Target, a lysozyme inhibitor LprI family protein from Xanthomonadaceae: MEANNRDAAVLRPDYQACIAASGGVTPVMQDCIEAEAEFQAGRLASVYAKLLALLSAGNRAALESEQSAWMREKDAACAWNADEEGQGQRLEGNECALQMTASRADTLEKRLQSP

Starting design, a 68-residue minibinder: EKKKKKKKLWKDFRERMRKIIKRLKKIMQEIESDGGLSGEAKAEAMELLRELFRFRIRRMRKAFEEAL

The predicted pose of the binder on its target:
């Protein structure tokens, strides 16, 4: 079995335990996603700031452009339309946003740790 | 009946909003207090954080409106 260290490092075990305990109940799963999304948003913002503080002016501008493009990609990829979609699609869209946020934080964190 | 249910939904929504804003402020304070960051890096991180929280707030508001 391939080692998924990248995936394992992205979300906290607390999130996985929360989902497992939810019994598949959508409102409970939404709460799990929300708690982890809050953590990962803070993690992403922190590592982004640290990286910006270390980079040259040109590399800072490039990273800022990358981050703007990433935000647009996330919003488009994880889009959800309440009028035409049910709670299942909302759950999927929120999970999509969580996964993308955690993956971005992991990518920037590795970049921060690797000269 | 329905009016009492709507009043409870409004109260619950306002409390959820207060909690999210309080958490956002706490995370922003942690970033602001990091002496290793330039002021510009902090400002960029704050804006990113606000945009991420705005996405969550927008979805919470839509869920609240559907419940009304």
């Amino acid at each position: 079995m391939e080692a998924n260290n990248r995936d394992a490092a992205v979300l906290r075990p607390d999130y996985q335990a929360c989902i497992a305990a939810s019994g598949g109940v959508t409102p409970v799963m939404q709460d799990c996603i929300e708690a982890e999304a809050e953590f990962q948003a803070g993690r992403l913002a922190s590592v982004y700031a640290k990286l910006l503080a270390l980079l040259s002016a040109g590399n800072r501008a490039a990273l800022e452009s990358e981050q703007s493009a990433w935000m647009r990609e996330k919003d488009a990829a994880c889009a959800w339309n309440a009028d035409e979609e049910g709670q299942g699609q909302r759950l999927e869209g929120n999970e999509c946003a969580l996964q993308m946020t955690a993956s971005r934080a992991d990518t920037l964190e590795k970049r921060l740790q690797s000269p | 009946e329905k009016k009492k249910k709507k009043k409870k939904l409004w109260k619950d929504f306002r409390e959820r909003m207060r909690k999210i804003i309080k958490r956002l402020k706490k995370i922003m304070q942690e970033i602001e207090s990091d002496g290793g960051l330039s002021g510009e890096a902090k400002a960029e991180a704050m804006e990113l954080l606000r945009e991420l929280f705005r996405f969550r707030i927008r979805r919470m508001r839509k869920a609240f409106e559907e419940a009304l």

The binding site lay mostly on the target's helices. One edge was acidic, with target Asp31, Glu34 and Glu38. The middle was lined with small and greasy residues, including target Ala41, Leu44, Ala45, Ala49 and Ala53, next to the aromatic rings of Tyr48 and Trp70. The far end held target Trp80, Glu85, Arg90 and Asn94. In the starting design, binder helix 1 ran along the acidic edge, while helix 2 crossed the middle and reached the far end. All structures and binding effects described here were computed from models, and none was measured. The starting design served as the first current lead.

## Variant 1: L37H, E44Q, L48F, F53M

In the current lead, binder Leu37, in the loop, packed against target Ala49 and Lys50. On helix 2, Glu44 touched target Tyr48, Leu52 and Glu64, Leu48 sat against target Leu44, Tyr48 and Gln67, and Phe53 only grazed target Glu38 and Ala41.

Together the four replacements seemed to hurt predicted binding badly, and the lead was kept. The model gave no reliable placement for the variant, so its contacts could not be read and no single replacement could be blamed.

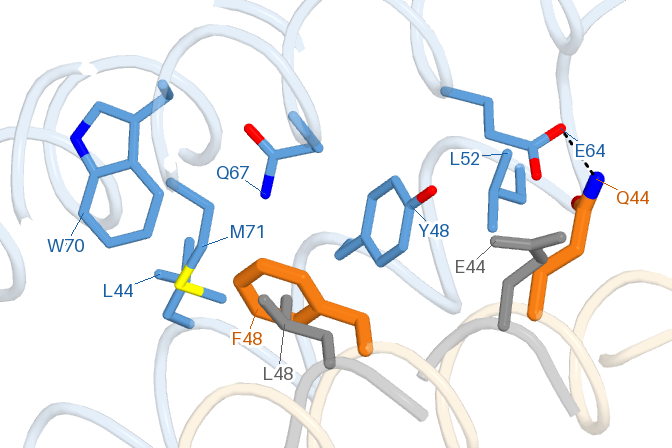
Close-up of L48F and E44Q, with the old side chains in gray, the new ones in orange and target residues, including Leu44, Tyr48, Glu64 and Gln67, in blue. The close-ups each come from a single predicted structure, whose polar contacts are dashed; the text counts only contacts that most of the models share.

## Variant 2: R16Y, S38A, A45W, F55W

Binder Arg16 on helix 1 brushed target Asp31, and Ser38 in the loop brushed target Ala53. On helix 2, Ala45 nestled against target Ala45 and Ala49, and Phe55 lay on target Ala97.

With these replacements installed, the binder was predicted to prove far inferior, and the lead stayed. No dependable pose emerged. Tryptophan is much larger than alanine, so crowding at position 45 was a plausible contributor, though the other three changes could not be excluded.

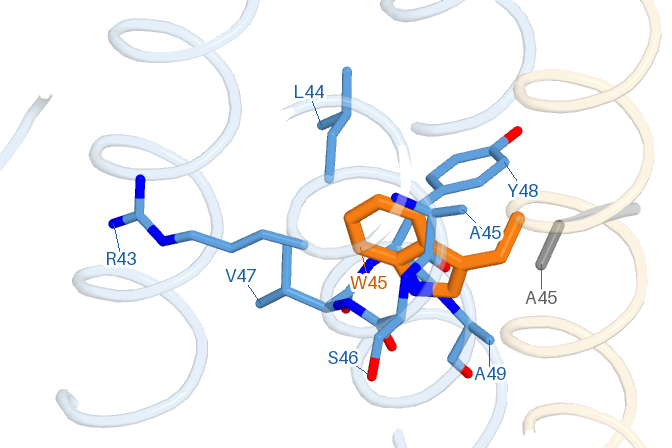
Close-up of A45W laid onto the earlier design's pose, with target Leu44, Ala45, Tyr48 and Ala49 among the residues drawn.

## Variant 3: D34G, L37I, E51I, R59K

Binder Asp34 lightly touched target Lys50, Leu37 packed on target Ala49 and Lys50, and Glu51 skimmed target Met71. Arg59 did more: it hydrogen-bonded to the backbone of target Cys78 and to target Asn94, and lay against target Trp80 and Gly93.

Owing to this set, the modelled complex weakened greatly, and the lead was unchanged. The binder could not be placed with confidence. Lysine keeps arginine's charge but has fewer hydrogen-bonding groups, which may have mattered at position 59. The grouping left that untested.

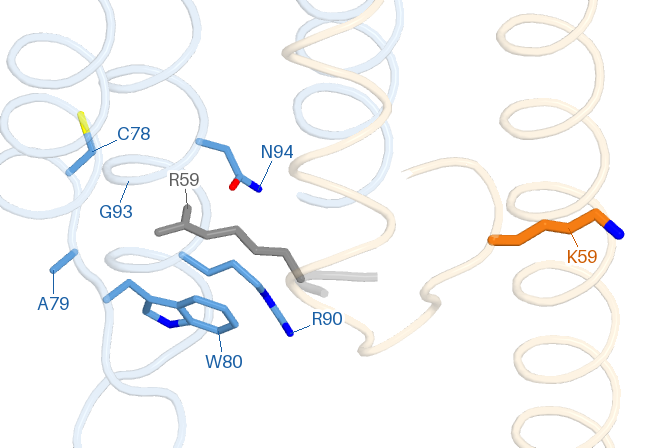
Close-up of R59K laid onto the earlier design's pose, with target Cys78, Trp80, Gly93 and Asn94 among the residues drawn.

## Variant 4: D34Y, L49Y, R56F, K62I

Binder Asp34 lightly touched target Lys50, Leu49 packed on target Ala41 and Ala45, and Lys62 skimmed target Trp80. Arg56 formed a salt bridge with target Glu34 and lay along target Glu38.

What the set did, basically, was reduce predicted binding by a large margin, so the lead remained. This time the contacts were readable. Tyr34 reached target Ala49 and Lys50, Tyr49 added target Gly42, Ile62 packed on target Trp80, and Phe56 met target Ala37, Ala97, Leu98 and Thr101. However, the salt bridge to target Glu34 was gone, and binder Ala41 lost its packing on target Ala49 and Ala53. More greasy contact evidently did not make up for such losses.

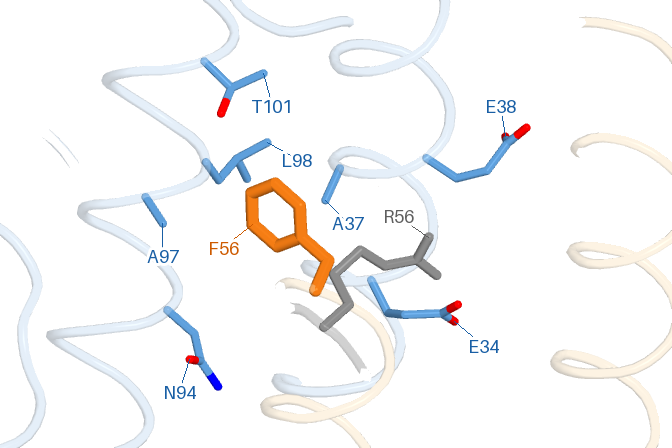
Close-up of R56F, with target Glu34, Ala37, Glu38, Ala97, Leu98 and Thr101 among the residues drawn.

## Variant 5: E44A

Binder Glu44 packed on target Tyr48, Leu52 and Glu64, with its negative charge close to that of target Glu64.

Checked in silico, this single replacement looked like a wash, and the lead was kept. Ala44 only grazed the same three residues, while binder Phe53 gained contact with target Glu38. Losing side-chain contact may have been offset by relief from the like charges.

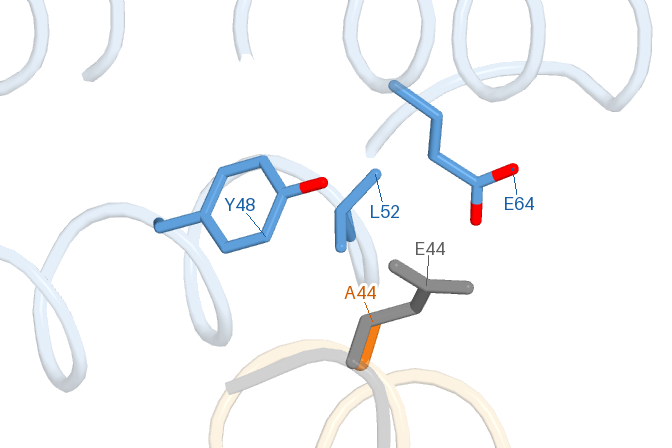
Close-up of E44A, with target Tyr48, Leu52 and Glu64 drawn.

## Variant 6: I27D, F53L, K62Q, E65K

Binder Ile27 on helix 1 packed on target Gly42. Phe53 and Lys62 made only slight contacts, with target Glu38 and Ala41 and with target Trp80 respectively, and Glu65 had no steady partner.

Computed against the current lead, the set came out positive for binding, a plain gain, and all four replacements were carried forward. Gln62 now packed on target Trp80, but Asp27 barely touched the target, and Leu53 and Lys65 had no steady contact. Elsewhere, binder Ile20 reached target Glu34, Leu48 reached target Ala45 and Glu51 reached target Met71. These contacts did not show which replacement helped.

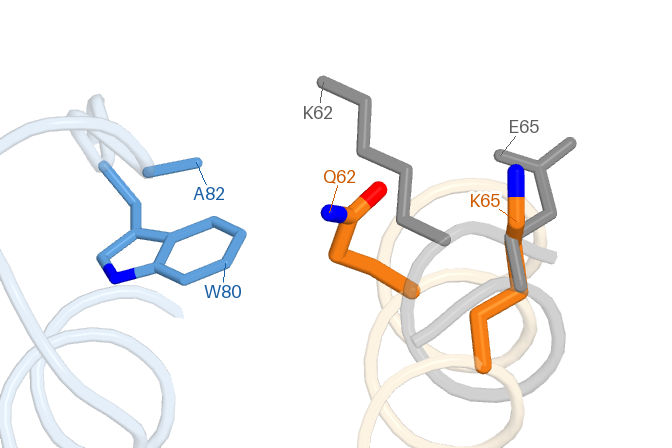
Close-up of K62Q and E65K, with target Trp80 and Ala82 drawn.

## Variant 7: R59D

In the new lead, binder Arg59 still hydrogen-bonded to the backbone of target Cys78 and to target Asn94, and packed on target Trp80.

By prediction, R59D seemed to hurt binding, and the lead stood. Asp59 hydrogen-bonded to target Trp80 and Asn94 and formed a salt bridge with target Arg90, but binder Glu66 lost its own salt bridge to that arginine. The shorter acid probably could not replace all that the long arginine had reached.

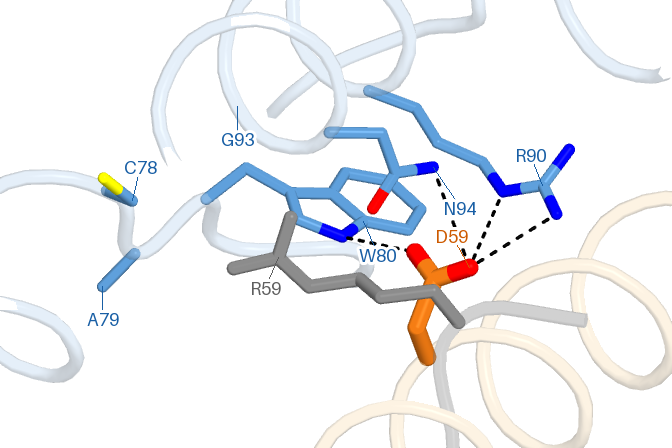
Close-up of R59D, with target Cys78, Trp80, Arg90 and Asn94 among the residues drawn.

## Variant 8: E66A

Binder Glu66, near the end of helix 2, held a salt bridge with target Arg90.

With E66A installed, the binder was predicted to prove superior by a plain margin, and the replacement was carried forward. Ala66 barely touched target Arg90, while binder Arg59 gained a hydrogen bond to that residue's backbone. The better contact for Arg59 may have outweighed the lost salt bridge.

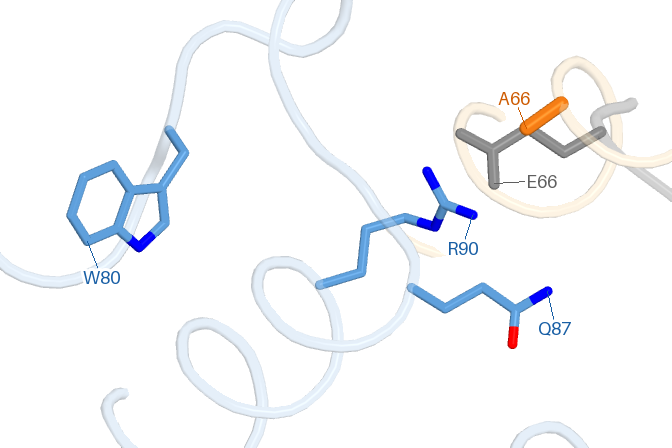
Close-up of E66A, with target Trp80, Gln87 and Arg90 drawn.

## Variant 9: E44A, R56P, R59N, Q62K

In this lead, binder Glu44 hydrogen-bonded to target Tyr48, and Arg56 formed a salt bridge with target Glu34. Arg59 paired with target Glu85 and hydrogen-bonded to target Asn94 and the backbone of target Arg90. Gln62 grazed target Ala82 and Glu85.

Owing to the set, the complex was predicted to weaken, and the lead was retained. Pro56 only grazed target Asn94, and Asn59 kept the bond to target Asn94 without the salt bridge. Lys62 packed on target Trp80 and Ala82. Proline also tends to disrupt helices, a likely handicap at position 56, although the changes were not separated.

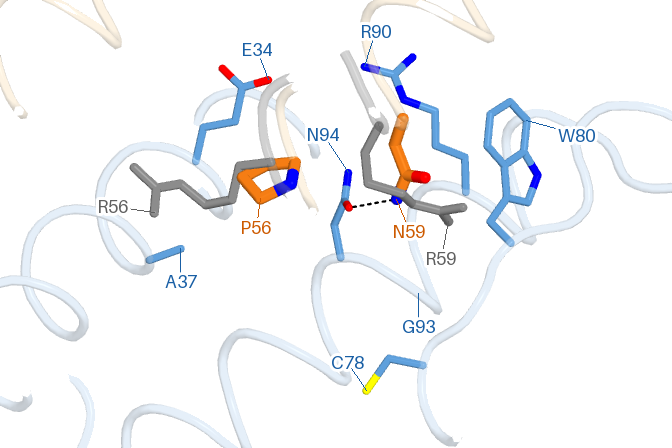
Close-up of R59N and R56P, with target Glu34, Ala37, Trp80, Arg90 and Asn94 among the residues drawn.

## Variant 10: R16K

Binder Arg16 formed a salt bridge with target Asp31.

What R16K did, basically, was leave predicted binding as it was, and the lead was not replaced. Lys16 kept the same salt bridge, which suggests that a positive charge was the main need here.

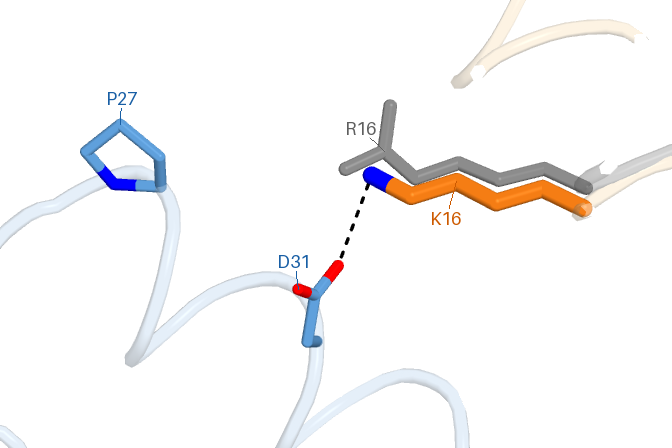
Close-up of R16K, with target Pro27 and Asp31 drawn.

## Variant 11: I20K, R23Y, S38Y, A41V

On helix 1, binder Ile20 lay against target Glu34 and Arg23 against target Glu38. Ser38 brushed target Ala53, and Ala41 packed on target Ala49 and Ala53.

Checked in silico, the set looked like a severe downgrade, and the lead was kept. The variant's position on the target was too uncertain to interpret. R23Y removed a positive charge beside target Glu38, one possible factor among four.

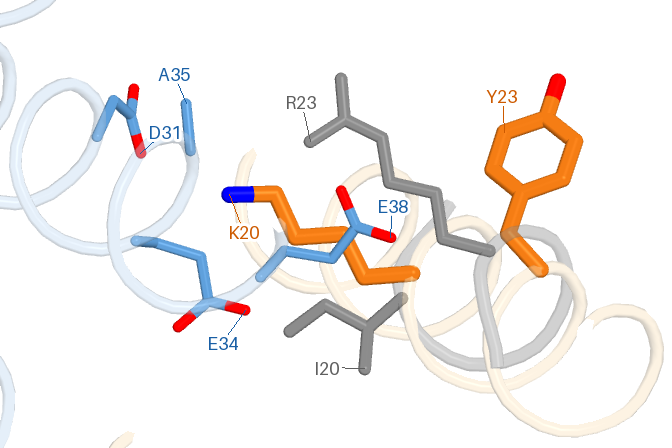
Close-up of R23Y and I20K laid onto the earlier design's pose, with target Asp31, Glu34, Ala35 and Glu38 drawn.

## Variant 12: I31L, A41R, E44D, L52Y

Binder Ile31 grazed target Ala45, Ala41 packed on target Ala49 and Ala53, and Glu44 hydrogen-bonded to target Tyr48. Leu52 sat against target Ala41, Trp70 and Met71.

Computed against the current lead, the outcome was strongly negative for binding, and nothing was carried forward. No trustworthy pose resulted. A41R put a large charge where a small side chain had faced two target alanines, a probable but unproven cause.

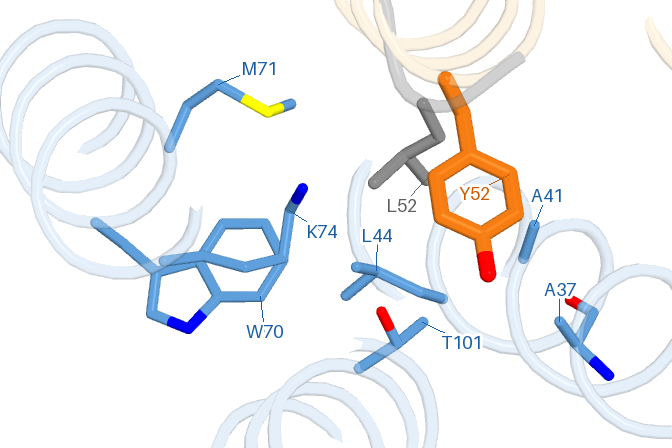
Close-up of L52Y laid onto the earlier design's pose, with target Ala41, Leu44, Trp70 and Met71 among the residues drawn.

## Variant 13: R56M

Binder Arg56 packed on target Glu34 and Ala37 and held the salt bridge with target Glu34.

On its own, R56M seemed to hurt predicted binding, and the lead stayed. Met56 packed on target Ala37 and Glu38 but, being uncharged, could not pair with target Glu34. Binder Arg16 formed a salt bridge there instead, apparently without full compensation.

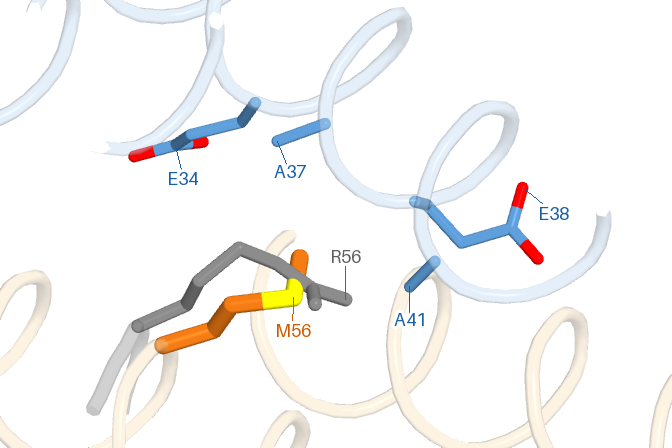
Close-up of R56M, with target Glu34, Ala37, Glu38 and Ala41 drawn.

## Variant 14: L37H, E44Q, L52M, F55Y

Binder Leu37 packed on target Ala49 and Lys50, Glu44 on target Tyr48, Leu52 and Glu64, Leu52 on target Ala41, Trp70 and Met71, and Phe55 on target Asp75 and Ala97.

With the four installed, the binder was predicted to prove far inferior, and the lead held. Its placement was unreliable. L37H put a more polar group in a greasy contact, but the contacts could not settle the cause.

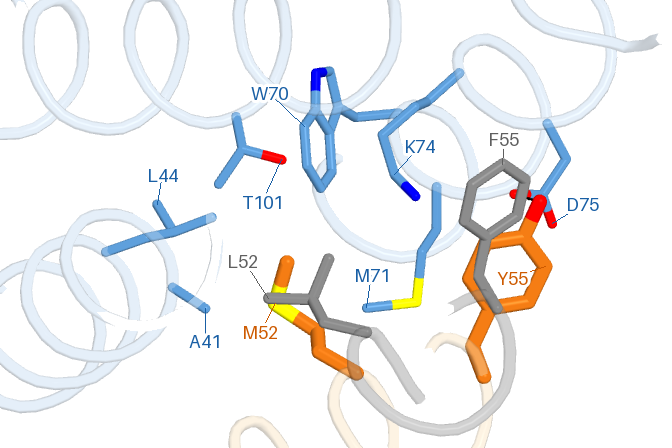
Close-up of L52M and F55Y, with target Ala41, Trp70, Met71 and Asp75 among the residues drawn.

## Variant 15: I20Y, A45Y, L52H, R56I

Binder Ile20 touched target Glu34, Ala45 packed on target Ala45 and Ala49, and Leu52 on target Ala41, Trp70 and Met71. Arg56 held its salt bridge with target Glu34.

Owing to this set, the modelled complex weakened greatly, and the lead was unchanged. No firm pose was found. Bulk at position 45, polarity at 52 and lost charge at 56 were all candidate causes.

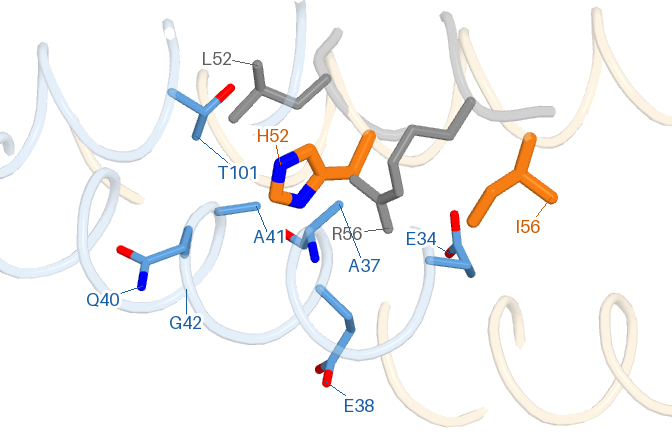
Close-up of L52H and R56I laid onto the earlier design's pose, with target Glu34, Ala37, Glu38 and Ala41 among the residues drawn.

## Variant 16: K19R

Binder Lys19 on helix 1 had no steady contact with the target.

What K19R did, basically, was leave predicted binding unchanged, and the lead was kept. Arg19 merely grazed target Glu34 and Glu38, and binder Met60 gained contact with target Glu34. The positive charge was the same before and after.

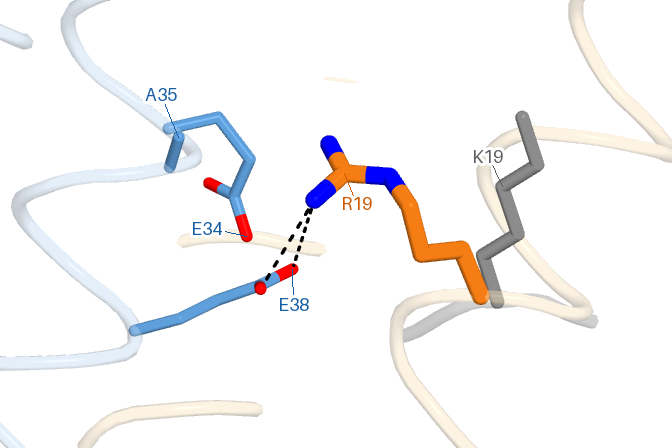
Close-up of K19R, with target Glu34, Ala35 and Glu38 drawn.

## Variant 17: R16K, S33A, R56M, R59D

Binder Arg16 and Arg56 held salt bridges with target Asp31 and Glu34, and Arg59 held one with target Glu85. Ser33 had no steady contact.

Checked in silico, the set looked like a downgrade, and the lead remained. Lys16 kept its salt bridge, and Ala33 still touched nothing steadily. Met56 lost the pairing with target Glu34, and Asp59 paired with target Arg90 instead of Glu85. The result agreed with the losses seen when R56M and R59D were each tried alone.

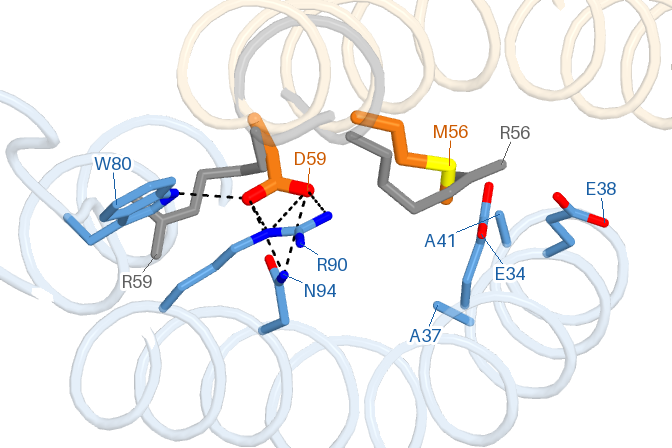
Close-up of R59D and R56M, with target Glu34, Ala37, Trp80, Arg90 and Asn94 among the residues drawn.

## Variant 18: R23E

Binder Arg23 on helix 1 packed against target Glu38.

Computed against the current lead, this single replacement came out strongly negative for binding, and the lead was kept. The pose was no longer dependable. Glutamate would have set a negative charge beside target Glu38, so repulsion was the likely reason.

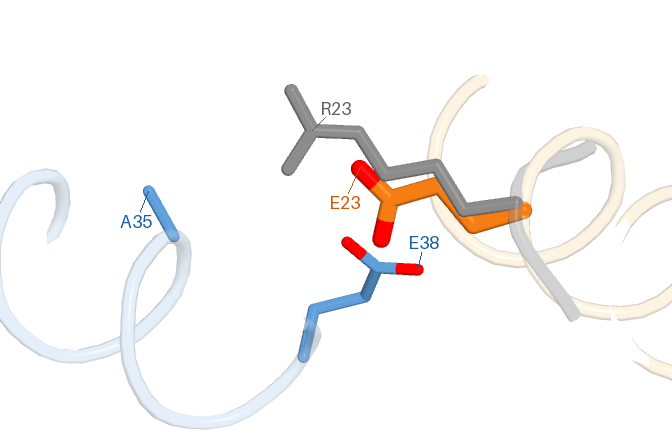
Close-up of R23E laid onto the earlier design's pose, with target Ala35 and Glu38 drawn.

## Final design

The best design overall was the lead set by variant 8, which carried I27D, F53L, K62Q, E65K and E66A. It was predicted to bind better than the starting design.

Final design: EKKKKKKKLWKDFRERMRKIIKRLKKDMQEIESDGGLSGEAKAEAMELLRELLRFRIRRMRQAFKAAL

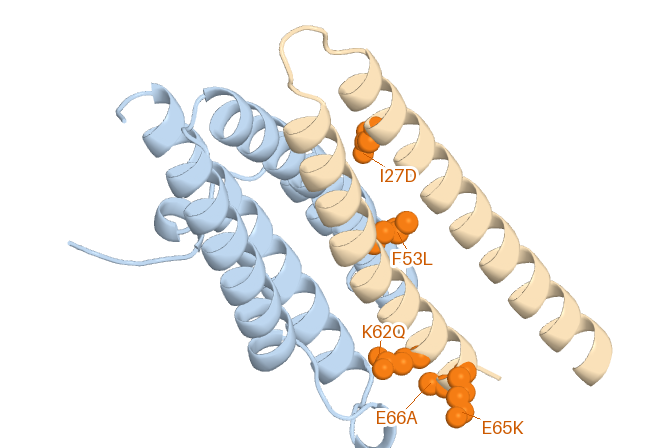
The whole final complex, with the target in pale blue, the binder in pale orange and the side chains that differ from the start as orange spheres.

## What this target wants from a binder

The predictions favored positive charge along the target's acidic edge. Arg23 and Arg56 were the clearest cases, since R23E and R56M each did harm alone. At position 16, lysine served as well as arginine.

At the far end, arginine at position 59 was favored: aspartate was worse alone, and asparagine and lysine appeared only in losing groups. Alanine at 66 was better than glutamate, even though it gave up a salt bridge.

In the middle, the lead kept small alanines at positions 41 and 45 and greasy side chains at 37, 48, 49, 52 and 55. Every set that altered these positions lost heavily, which advises against bulk or charge at 41, bulk at 45 and polar groups at 37 or 52. That advice remains tentative, because none of these changes was tested alone. Positions 19 and 44 tolerated the single replacements tried. The gain from I27D, F53L, K62Q and E65K belongs to the group, not to any one member.